# Mutating a nanobody against a Phlebotomus odorant binding protein

Target, an odorant binding protein from Phlebotomus: MSKAVEKGVTYEQFLQNAKSLRKTCQPKHKVSDELADQLGKKNFPEDKNLKCYVKCFLEMAQTMKRGKINVEAAIRQIDILVPEHLRNDYKATVQACKDSFKGIKDNCEASYIFLKCSAEQNPSYEFP

Starting nanobody (numbered sequentially, like the target): QVQLQESGGGLVQAGGSLRLSCKASGITLSDFFTTWYRQAPGKERELVALIMNNGNTITVDSVKGRFTISRDNVQNTVYLEMNNLKPEDTAVYYCNADLFWDGLDYWGQGTQVTVSS

Structure prediction before any mutation:
């Protein structure tokens, strides 16, 4: 059964959801505001807690699980949770980055590599 | 054995209110994204409101300020509180529970809401 797609989600709702995921995951991994803010600036420092924060974030968003991406699921999620005018950028990014972490066994590292690829490939990239 | 049971629909006059319920068995709704969709005759099904597993909610602009989605984890039930109803809200309303990554995608049978002028 196909799901209807329309202009439901605003840009502000999209950002607010991301901020809520940060609020959930940031304290769990003891990541300072200064360190978490680096991801929105497209900086990716080598910090184990930050990488596992990204894993928590992407798993809570149901984008990744156990260091893997379900591309079909990600496309469905984009059609629901990403504003219509940004959807093409986000879908193209999933396709471009789905193999960016191939061969990486550590799930925090895999998640971090995927997000770094996304920051490089997605002209509409946001990570608050 | 998973079931989503919608209830609370009916006939109401414009300006009135209804509360829809989606009670789940066989799954725990707080693990899922739960969404209310609606489908009017001759139209495509459209998303109305969504509650995420973490409790965050999203409501489409056409019903913002009038509809509120919520979840009661003890009753394993998601609600859609609909206020200031308009004839264009007339539709069959469907409850969907979706755990995207695992491909678990469950639907209820729908409940009719009819808003008369």
């Amino acid at each position: 059964m196909s799901k209807a797609v329309e202009k439901g989600v605003t840009y502000e709702q999209f950002l607010q959801n991301a901020k809520s995921l940060r609020k959930t995951c940031q304290p769990k991994h003891k990541v300072s505001d200064e360190l978490a803010d680096q991801l929105g600036k497209k900086n990716f420092p080598e910090d184990k807690n930050l990488k596992c924060y990204v894993k928590c974030f992407l798993e809570m968003a149901q984008t990744m699980k156990r260091g893997k991406i379900n591309v079909e699921a990600a496309i469905r999620q984009i059609d629901i949770l990403v504003p219509e005018h940004l959807r093409n950028d986000y879908k193209a990014t999933v396709q471009a980055c789905k193999d960016s972490f191939k061969g990486i066994k550590d799930n925090c590292e895999a998640s971090y590599i995927f997000l770094k690829c996304s920051a490089e490939q997605n002209p509409s990239y946001e990570f608050p | 054995q998973v079931q989503l049971q919608e209830s609370g629909g009916g006939l109401v006059q414009a300006g009135g209110s209804l509360r829809l319920s989606c009670k789940a068995s066989g799954i725990t709704l707080s693990d899922f994204f739960t969404t209310w969709y609606r489908q009017a005759p001759g139209k495509e099904r459209e998303l109305v409101a969504l509650i995420m597993n973490n409790g965050n909610t999203i409501t489409v602009d056409s019903v913002k300020g009038r509809f509120t989605i919520s979840r009661d984890n003890v009753q394993n039930t998601v609600y859609l509180e609909m206020n200031n109803l308009k004839p264009e809200d007339t539709a069959v309303y469907y409850c969907n529970a979706d755990l995207f990554w695992d491909g678990l995608d469950y639907w209820g049978q729908g409940t009719q809401v009819t808003v008369s002028s």

All structures and binding effects here are computed estimates, and none has been tested experimentally.

## Trial 1: Asp102 to Tyr

Asp102, in the binder's CDR3, forms a salt bridge with target Lys65. Mutating it to Tyr presumably leaves binding on par with the starting design, which remains the incumbent. Tyr hydrogen bonds to the same lysine, so a neutral polar partner seems sufficient.

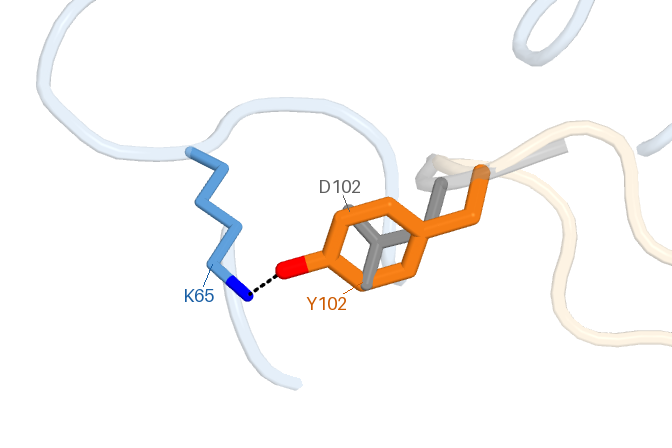
Asp102 to Tyr beside target Lys65, with the old side chain gray, the new one orange and target residues blue. These views use one predicted model apiece and draw its polar contacts as dashes; only those that persist from model to model count as bonds in the text.

## Trial 2: Ile58 to Gln

Ile58, in CDR2, rests against target Val9 and Gln13. Calculations indicate that Gln disfavors complex formation, so Ile stays. Gln keeps the Gln13 contact and hydrogen bonds to target Asn17 but loses Val9, suggesting that the hydrophobic contact is worth more.

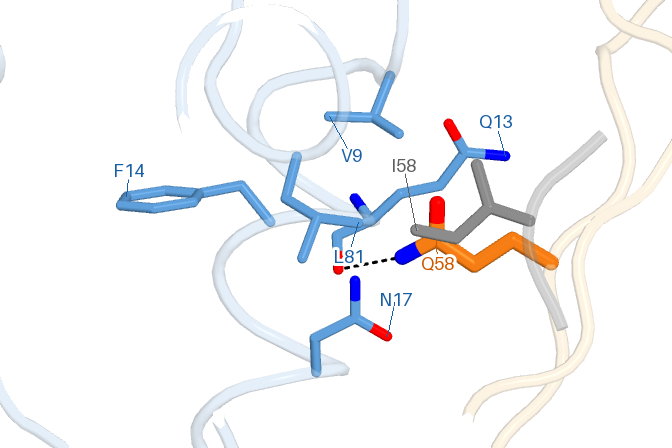
Ile58 to Gln, with target Val9, Gln13 and Asn17.

## Trial 3: Leu99 to Arg

Leu99, in CDR3, only grazes target Gln62. The complex with Arg is likely tighter, and this variant becomes the incumbent. Arg merely brushes target Gln62 and Arg76, so direct contacts don't explain the gain.

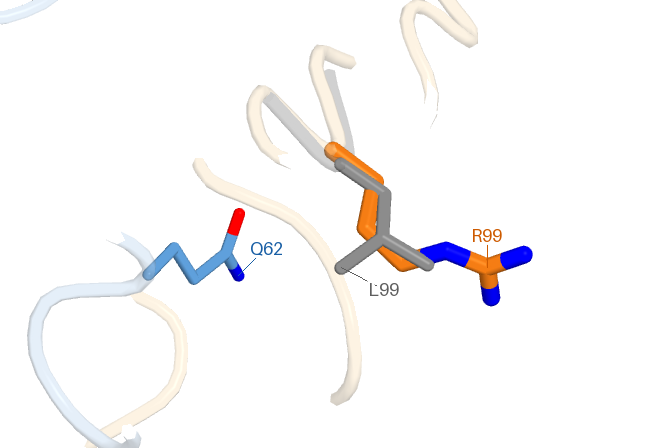
Leu99 to Arg beside target Gln62.

## Trial 4: Arg99 to Glu

The binder's new Arg99 has just those faint contacts. Given Glu instead, the variant is expected to equal the incumbent in binding, and Arg is kept. Glu lightly touches target Gln62, Lys65 and Arg76. Since either charge serves, a long, polar side chain may be what counts.

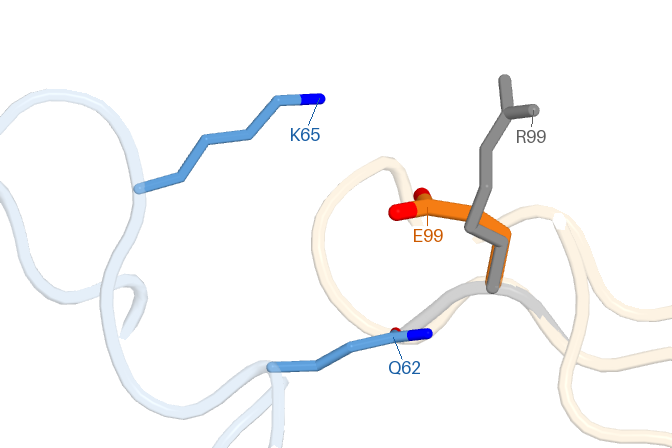
Arg99 to Glu, with target Gln62 and Lys65.

## Trial 5: Phe33 to Leu and Asn56 to Tyr

Phe33, in CDR1, lies against target Gln62 and Leu81, while Asn56, in CDR2, hydrogen bonds to target Ser20. Together, the mutations presumably make the binder far superior to the incumbent, and both carry forward.

Leu33 barely reaches target Gln62, Ile80 and Leu81. Tyr56 spreads over target Gln16, Asn17 and Ser20, and binder Asn54 gains a hydrogen bond to target Thr24. Less bulk at 33 or more surface at 56 could help, but their contributions can't be separated.

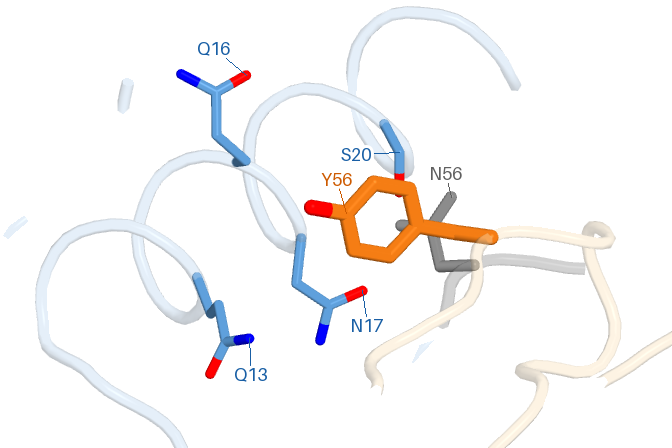
Asn56 to Tyr, with target Gln16, Asn17 and Ser20.

## Trial 6: Asp105 to His

Asp105, in CDR3, originally paired with target Lys3 but has no steady contact in the incumbent. Calculations indicate that His strongly favors complex formation, giving a new incumbent.

His sits against target Arg76, and the pose shifts. Binder Leu33 settles onto target Gln77, Ile80 and Leu81, while a few contacts go, including binder Asn54's bond to target Thr24. Shedding an unpaired negative charge may allow this better seating.

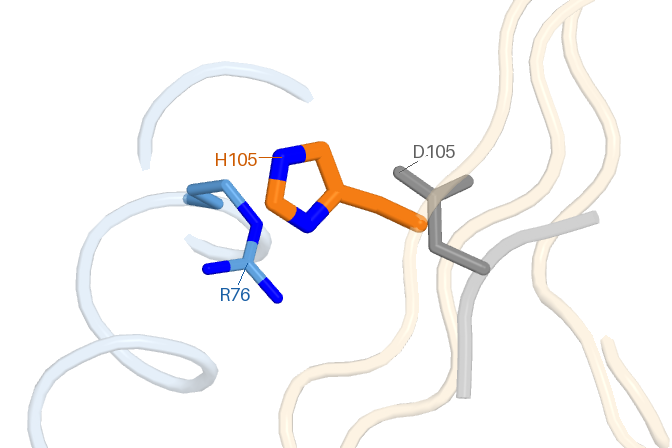
Asp105 to His beside target Arg76.

## Trial 7: Phe100 to Ile

Phe100, in CDR3, covers target Gln62, Thr63, Met64, Lys65 and Gln77. The complex with Ile is likely much looser, so Phe stays. Ile touches target Gln62, Ala73 and Gln77 and makes a backbone hydrogen bond to Gln62, but loses Thr63 through Lys65. A broad, flat ring probably covers that loop in a way a smaller, branched side chain cannot.

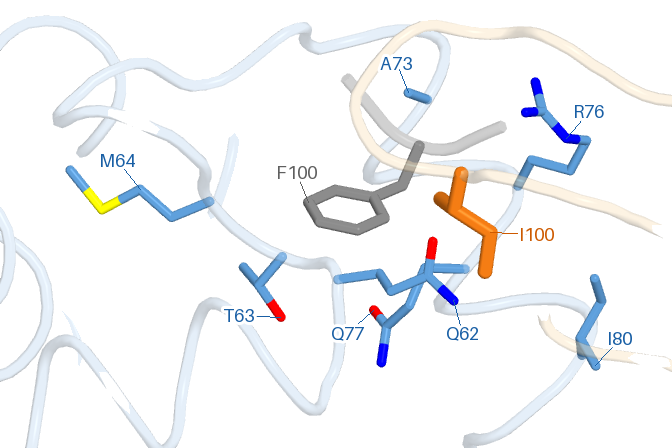
Phe100 to Ile, with target Gln62, Thr63, Met64, Ala73 and Gln77.

## Trial 8: Met52 to Phe

Met52, in CDR2, nestles among target Asn17, Ala61, Gln62 and Leu81. Given Phe, the variant is expected to bind far more weakly than the incumbent, and it is dropped. The Ala61 contact disappears, and neighboring binder Asn53 loses its hold on target Gln62. Flexible Met probably fits a space that a rigid ring does not.

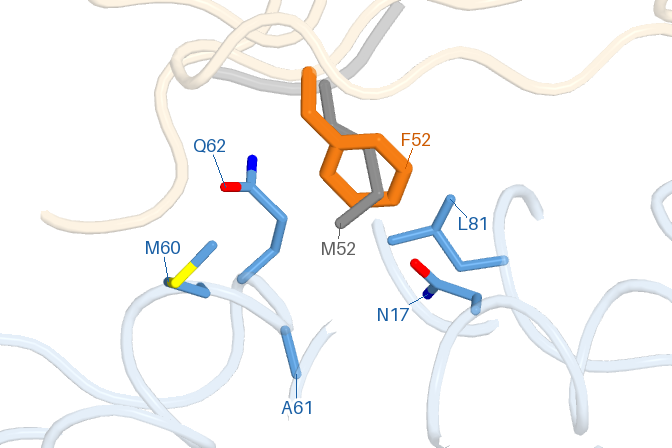
Met52 to Phe among target Asn17, Ala61, Gln62 and Leu81.

## Trial 9: Gly103 to Gln

Gly103, in CDR3, hydrogen bonds through its backbone to target Arg76. Gln presumably makes the binder inferior to the incumbent, so Gly stays. Gln bonds to target Asn70 instead, and binder Met52 slips off target Ala61 and Gln62. Glycine's small size or backbone freedom may be what permits the Arg76 bond.

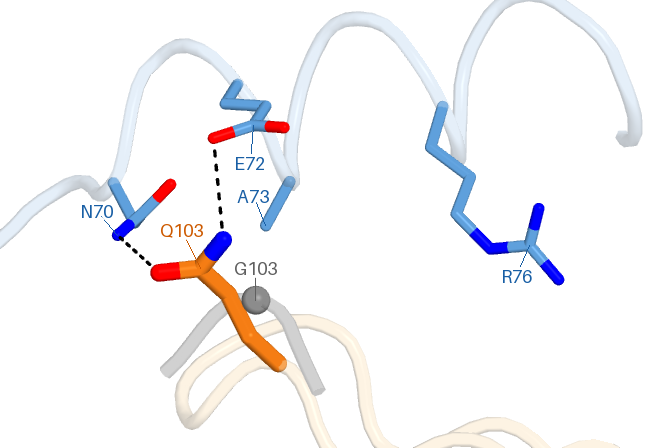
Gly103 to Gln, with target Asn70 and Arg76.

## Trial 10: Tyr56 to Thr

Binder Tyr56 now lies along target Asn17 and Ser20 and hydrogen bonds to the Asn17 backbone. Calculations indicate that Thr is neutral toward complex formation, and Tyr is retained. Thr scarcely touches Asn17, so the ring's contacts look dispensable in this pose, even though Tyr arrived as part of a large predicted gain.

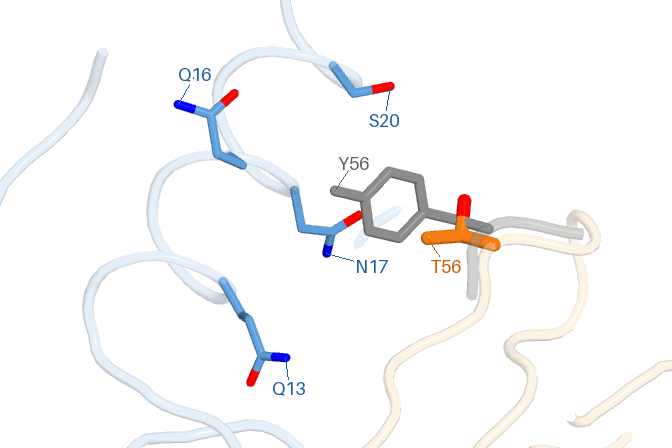
Tyr56 to Thr, with target Asn17 and Ser20.

## Trial 11: Trp101 to Tyr and Gly103 to Pro

In CDR3, Trp101 leans on target Lys65, and Gly103 makes its backbone bond to target Arg76. The complex bearing both mutations is likely looser, so neither is kept.

Tyr101 touches target Gln62 and Lys65, while Pro103 meets target Asn70 and Ala73. The Arg76 bond is lost, as it was with Gln103. That makes the rigid proline a suspect, though Tyr101 may share the cost.

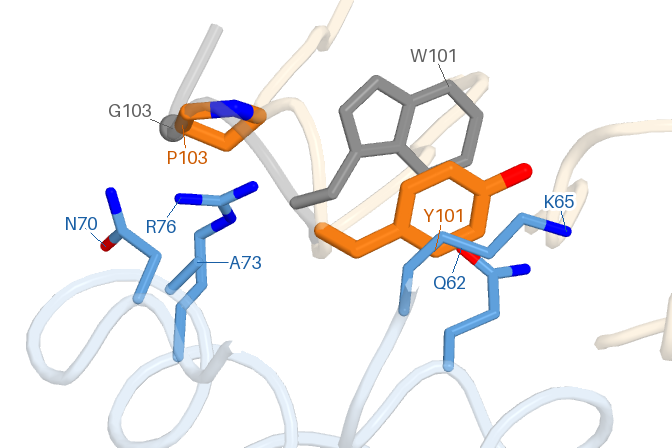
Trp101 to Tyr and Gly103 to Pro, with target Gln62, Lys65, Asn70, Ala73 and Arg76.

## Trial 12: Asp102 to Leu

Binder Asp102 by now only skims target Asn70. Given Leu, the variant is expected to fall far short of the incumbent in binding, so Asp stays.

Leu finds no steady contact, the pose shifts, and binder Leu33 leaves target Gln77 and Leu81. Local contacts don't explain so large a loss. A polar group may help position the loop, which would fit Tyr being tolerated in the starting design.

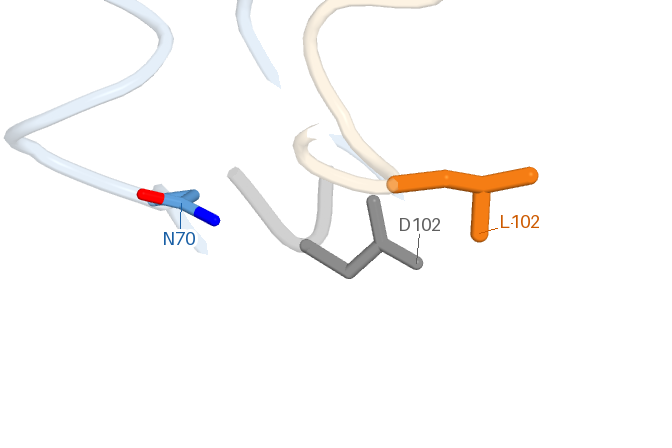
Asp102 to Leu near target Asn70.

## Trial 13: Leu33 to Trp

Binder Leu33 sits on a target helix at Gln77, Ile80 and Leu81. Trp presumably makes this a weaker binder than the incumbent and is not adopted. It reaches the same three residues, but binder Leu50 loses target Leu81, and binder Met52 loses target Ala61 and Gln62. The bulky ring seems to displace its neighbors.

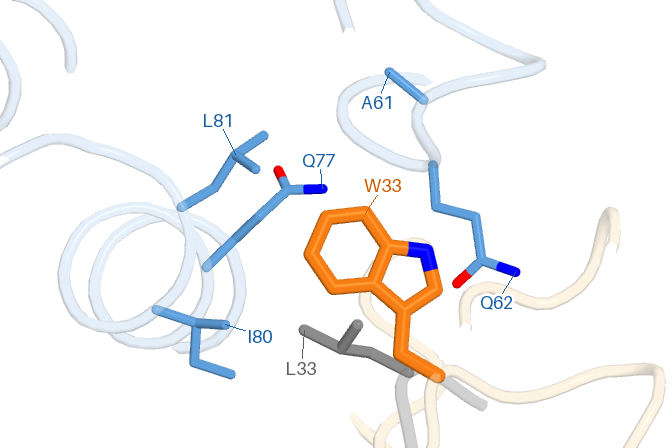
Leu33 to Trp, with target Gln77, Ile80 and Leu81.

## Trial 14: Leu33 to Val

Here binder Leu33, on that same helical patch, gives way to a smaller side chain. Calculations indicate that Val disfavors complex formation, so Leu remains. Val loses the helix and only grazes target Gln62. It is probably too short, which together with Trp suggests a narrow size preference.

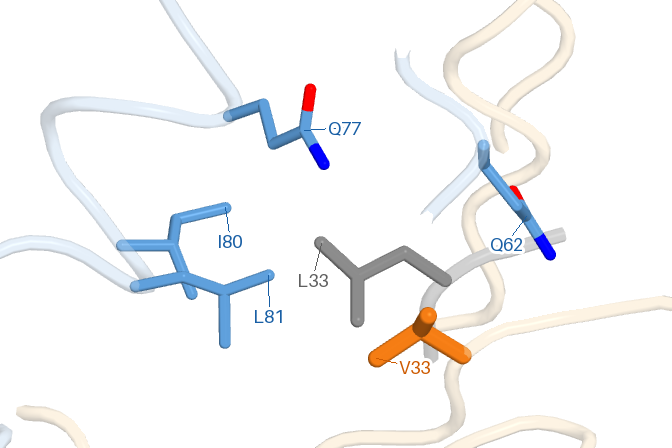
Leu33 to Val, with target Gln62, Gln77, Ile80 and Leu81.

## Trial 15: Arg99 to Asn

Binder Arg99 lightly touches target Ala73, Arg76 and Gln77. The complex with Asn is likely much looser, and Arg is kept.

Asn brushes target Gln62 and Arg76, while binder Leu33 and Met52 lose some packing. The faint contacts at 99 hardly account for this. Arg and Glu are both long and charged, unlike Leu and Asn, and may support the loop indirectly.

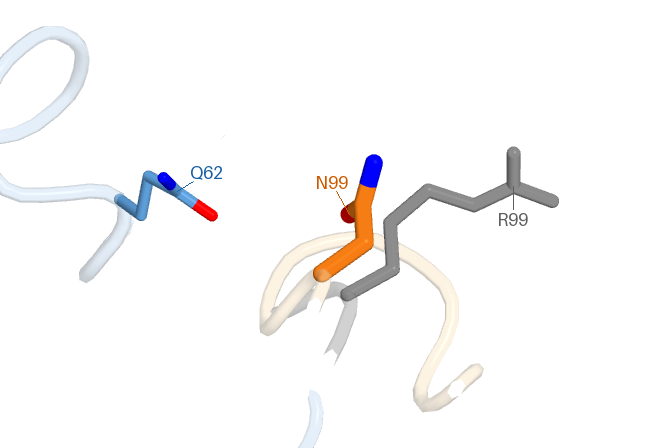
Arg99 to Asn beside target Gln62.

## Trial 16: Leu33 to Tyr and Asp98 to Asn

Binder Leu33 contacts target Gln77, Ile80 and Leu81. Asp98, in CDR3, forms a salt bridge with target Arg76 and hydrogen bonds to Gln77. Given both mutations, the variant is expected to bind far less well, and the incumbent stands.

Tyr33 bonds to the backbone of target Ala61 and touches Gln62 and Leu81, but misses Gln77 and Ile80. Asn98 keeps only a hydrogen bond to target Arg76. Crowding at 33 and the lost charge pair are both plausible causes.

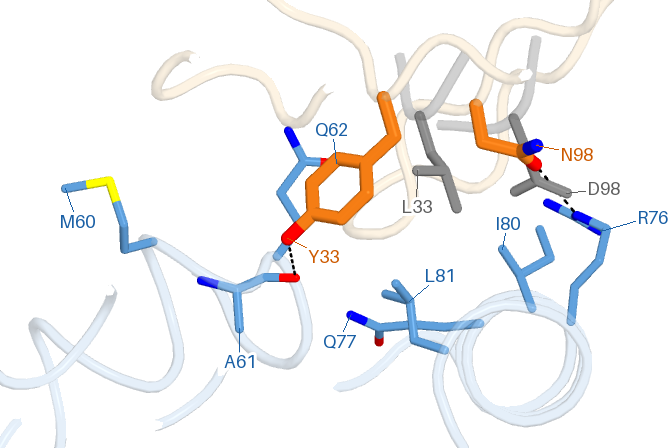
Leu33 to Tyr and Asp98 to Asn, with target Ala61, Gln62, Arg76, Gln77 and Leu81.

## Trial 17: His105 to Asn

Binder His105 rests against target Arg76. Asn presumably leaves binding on par with the incumbent, so His stays. Asn hardly touches Arg76, suggesting that the earlier gain owed more to removing Asp than to the histidine ring.

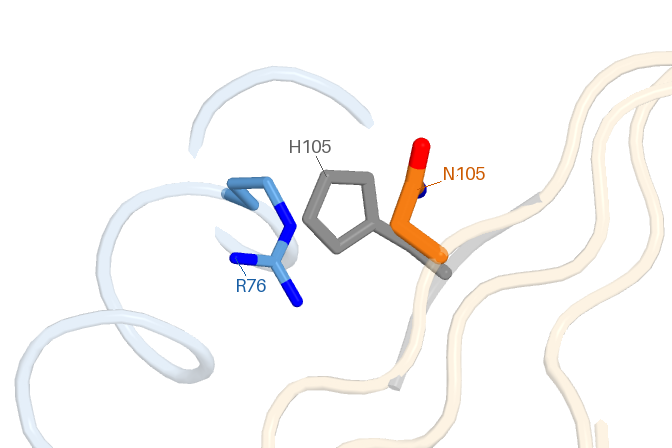
His105 to Asn beside target Arg76.

## The resulting design

The best design carries Phe33 to Leu, Asn56 to Tyr, Leu99 to Arg and Asp105 to His. It is predicted to bind far better than the start, with a confidently modeled interface.

Final sequence: QVQLQESGGGLVQAGGSLRLSCKASGITLSDFLTTWYRQAPGKERELVALIMNNGYTITVDSVKGRFTISRDNVQNTVYLEMNNLKPEDTAVYYCNADRFWDGLHYWGQGTQVTVSS

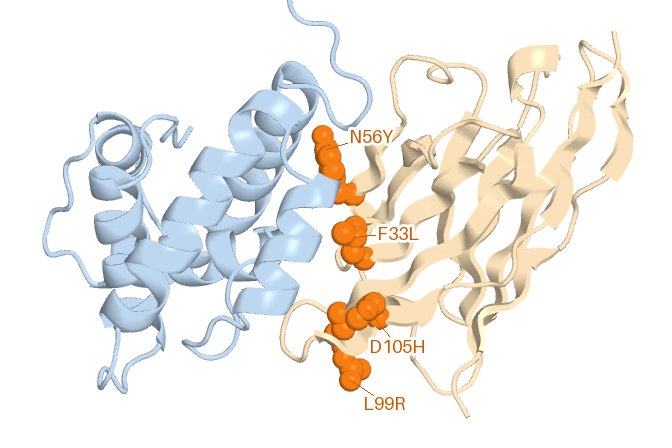
The whole final complex, with the target pale blue, the binder pale orange and side chains that differ from the start as orange spheres.

## What this target wants from a binder

The predictions favor well-fitted hydrophobic side chains at four binder positions. These are medium-sized Leu33 on target Gln77, Ile80 and Leu81, flexible Met52 beside target Ala61 and Gln62, Ile58 against target Val9, and aromatic Phe100 across the target's Gln62 to Lys65 loop.

Around target Arg76, they favor Gly103 for its backbone bond and a neutral polar residue at binder position 105. Binder Asp98 is worth keeping for its salt bridge, although it was never mutated alone. Position 99 appears to prefer a long side chain of either charge, and 102 a polar group, while 56 accepts Tyr or Thr.

The models argue against Trp or Val at 33, Phe at 52, Ile at 100 and Leu at 102, and against trading hydrophobic contact for a hydrogen bond at 58. Even residues that scarcely touch the target deserve care, since mutations at 99, 102 and 105 produce some of the largest predicted changes in binding.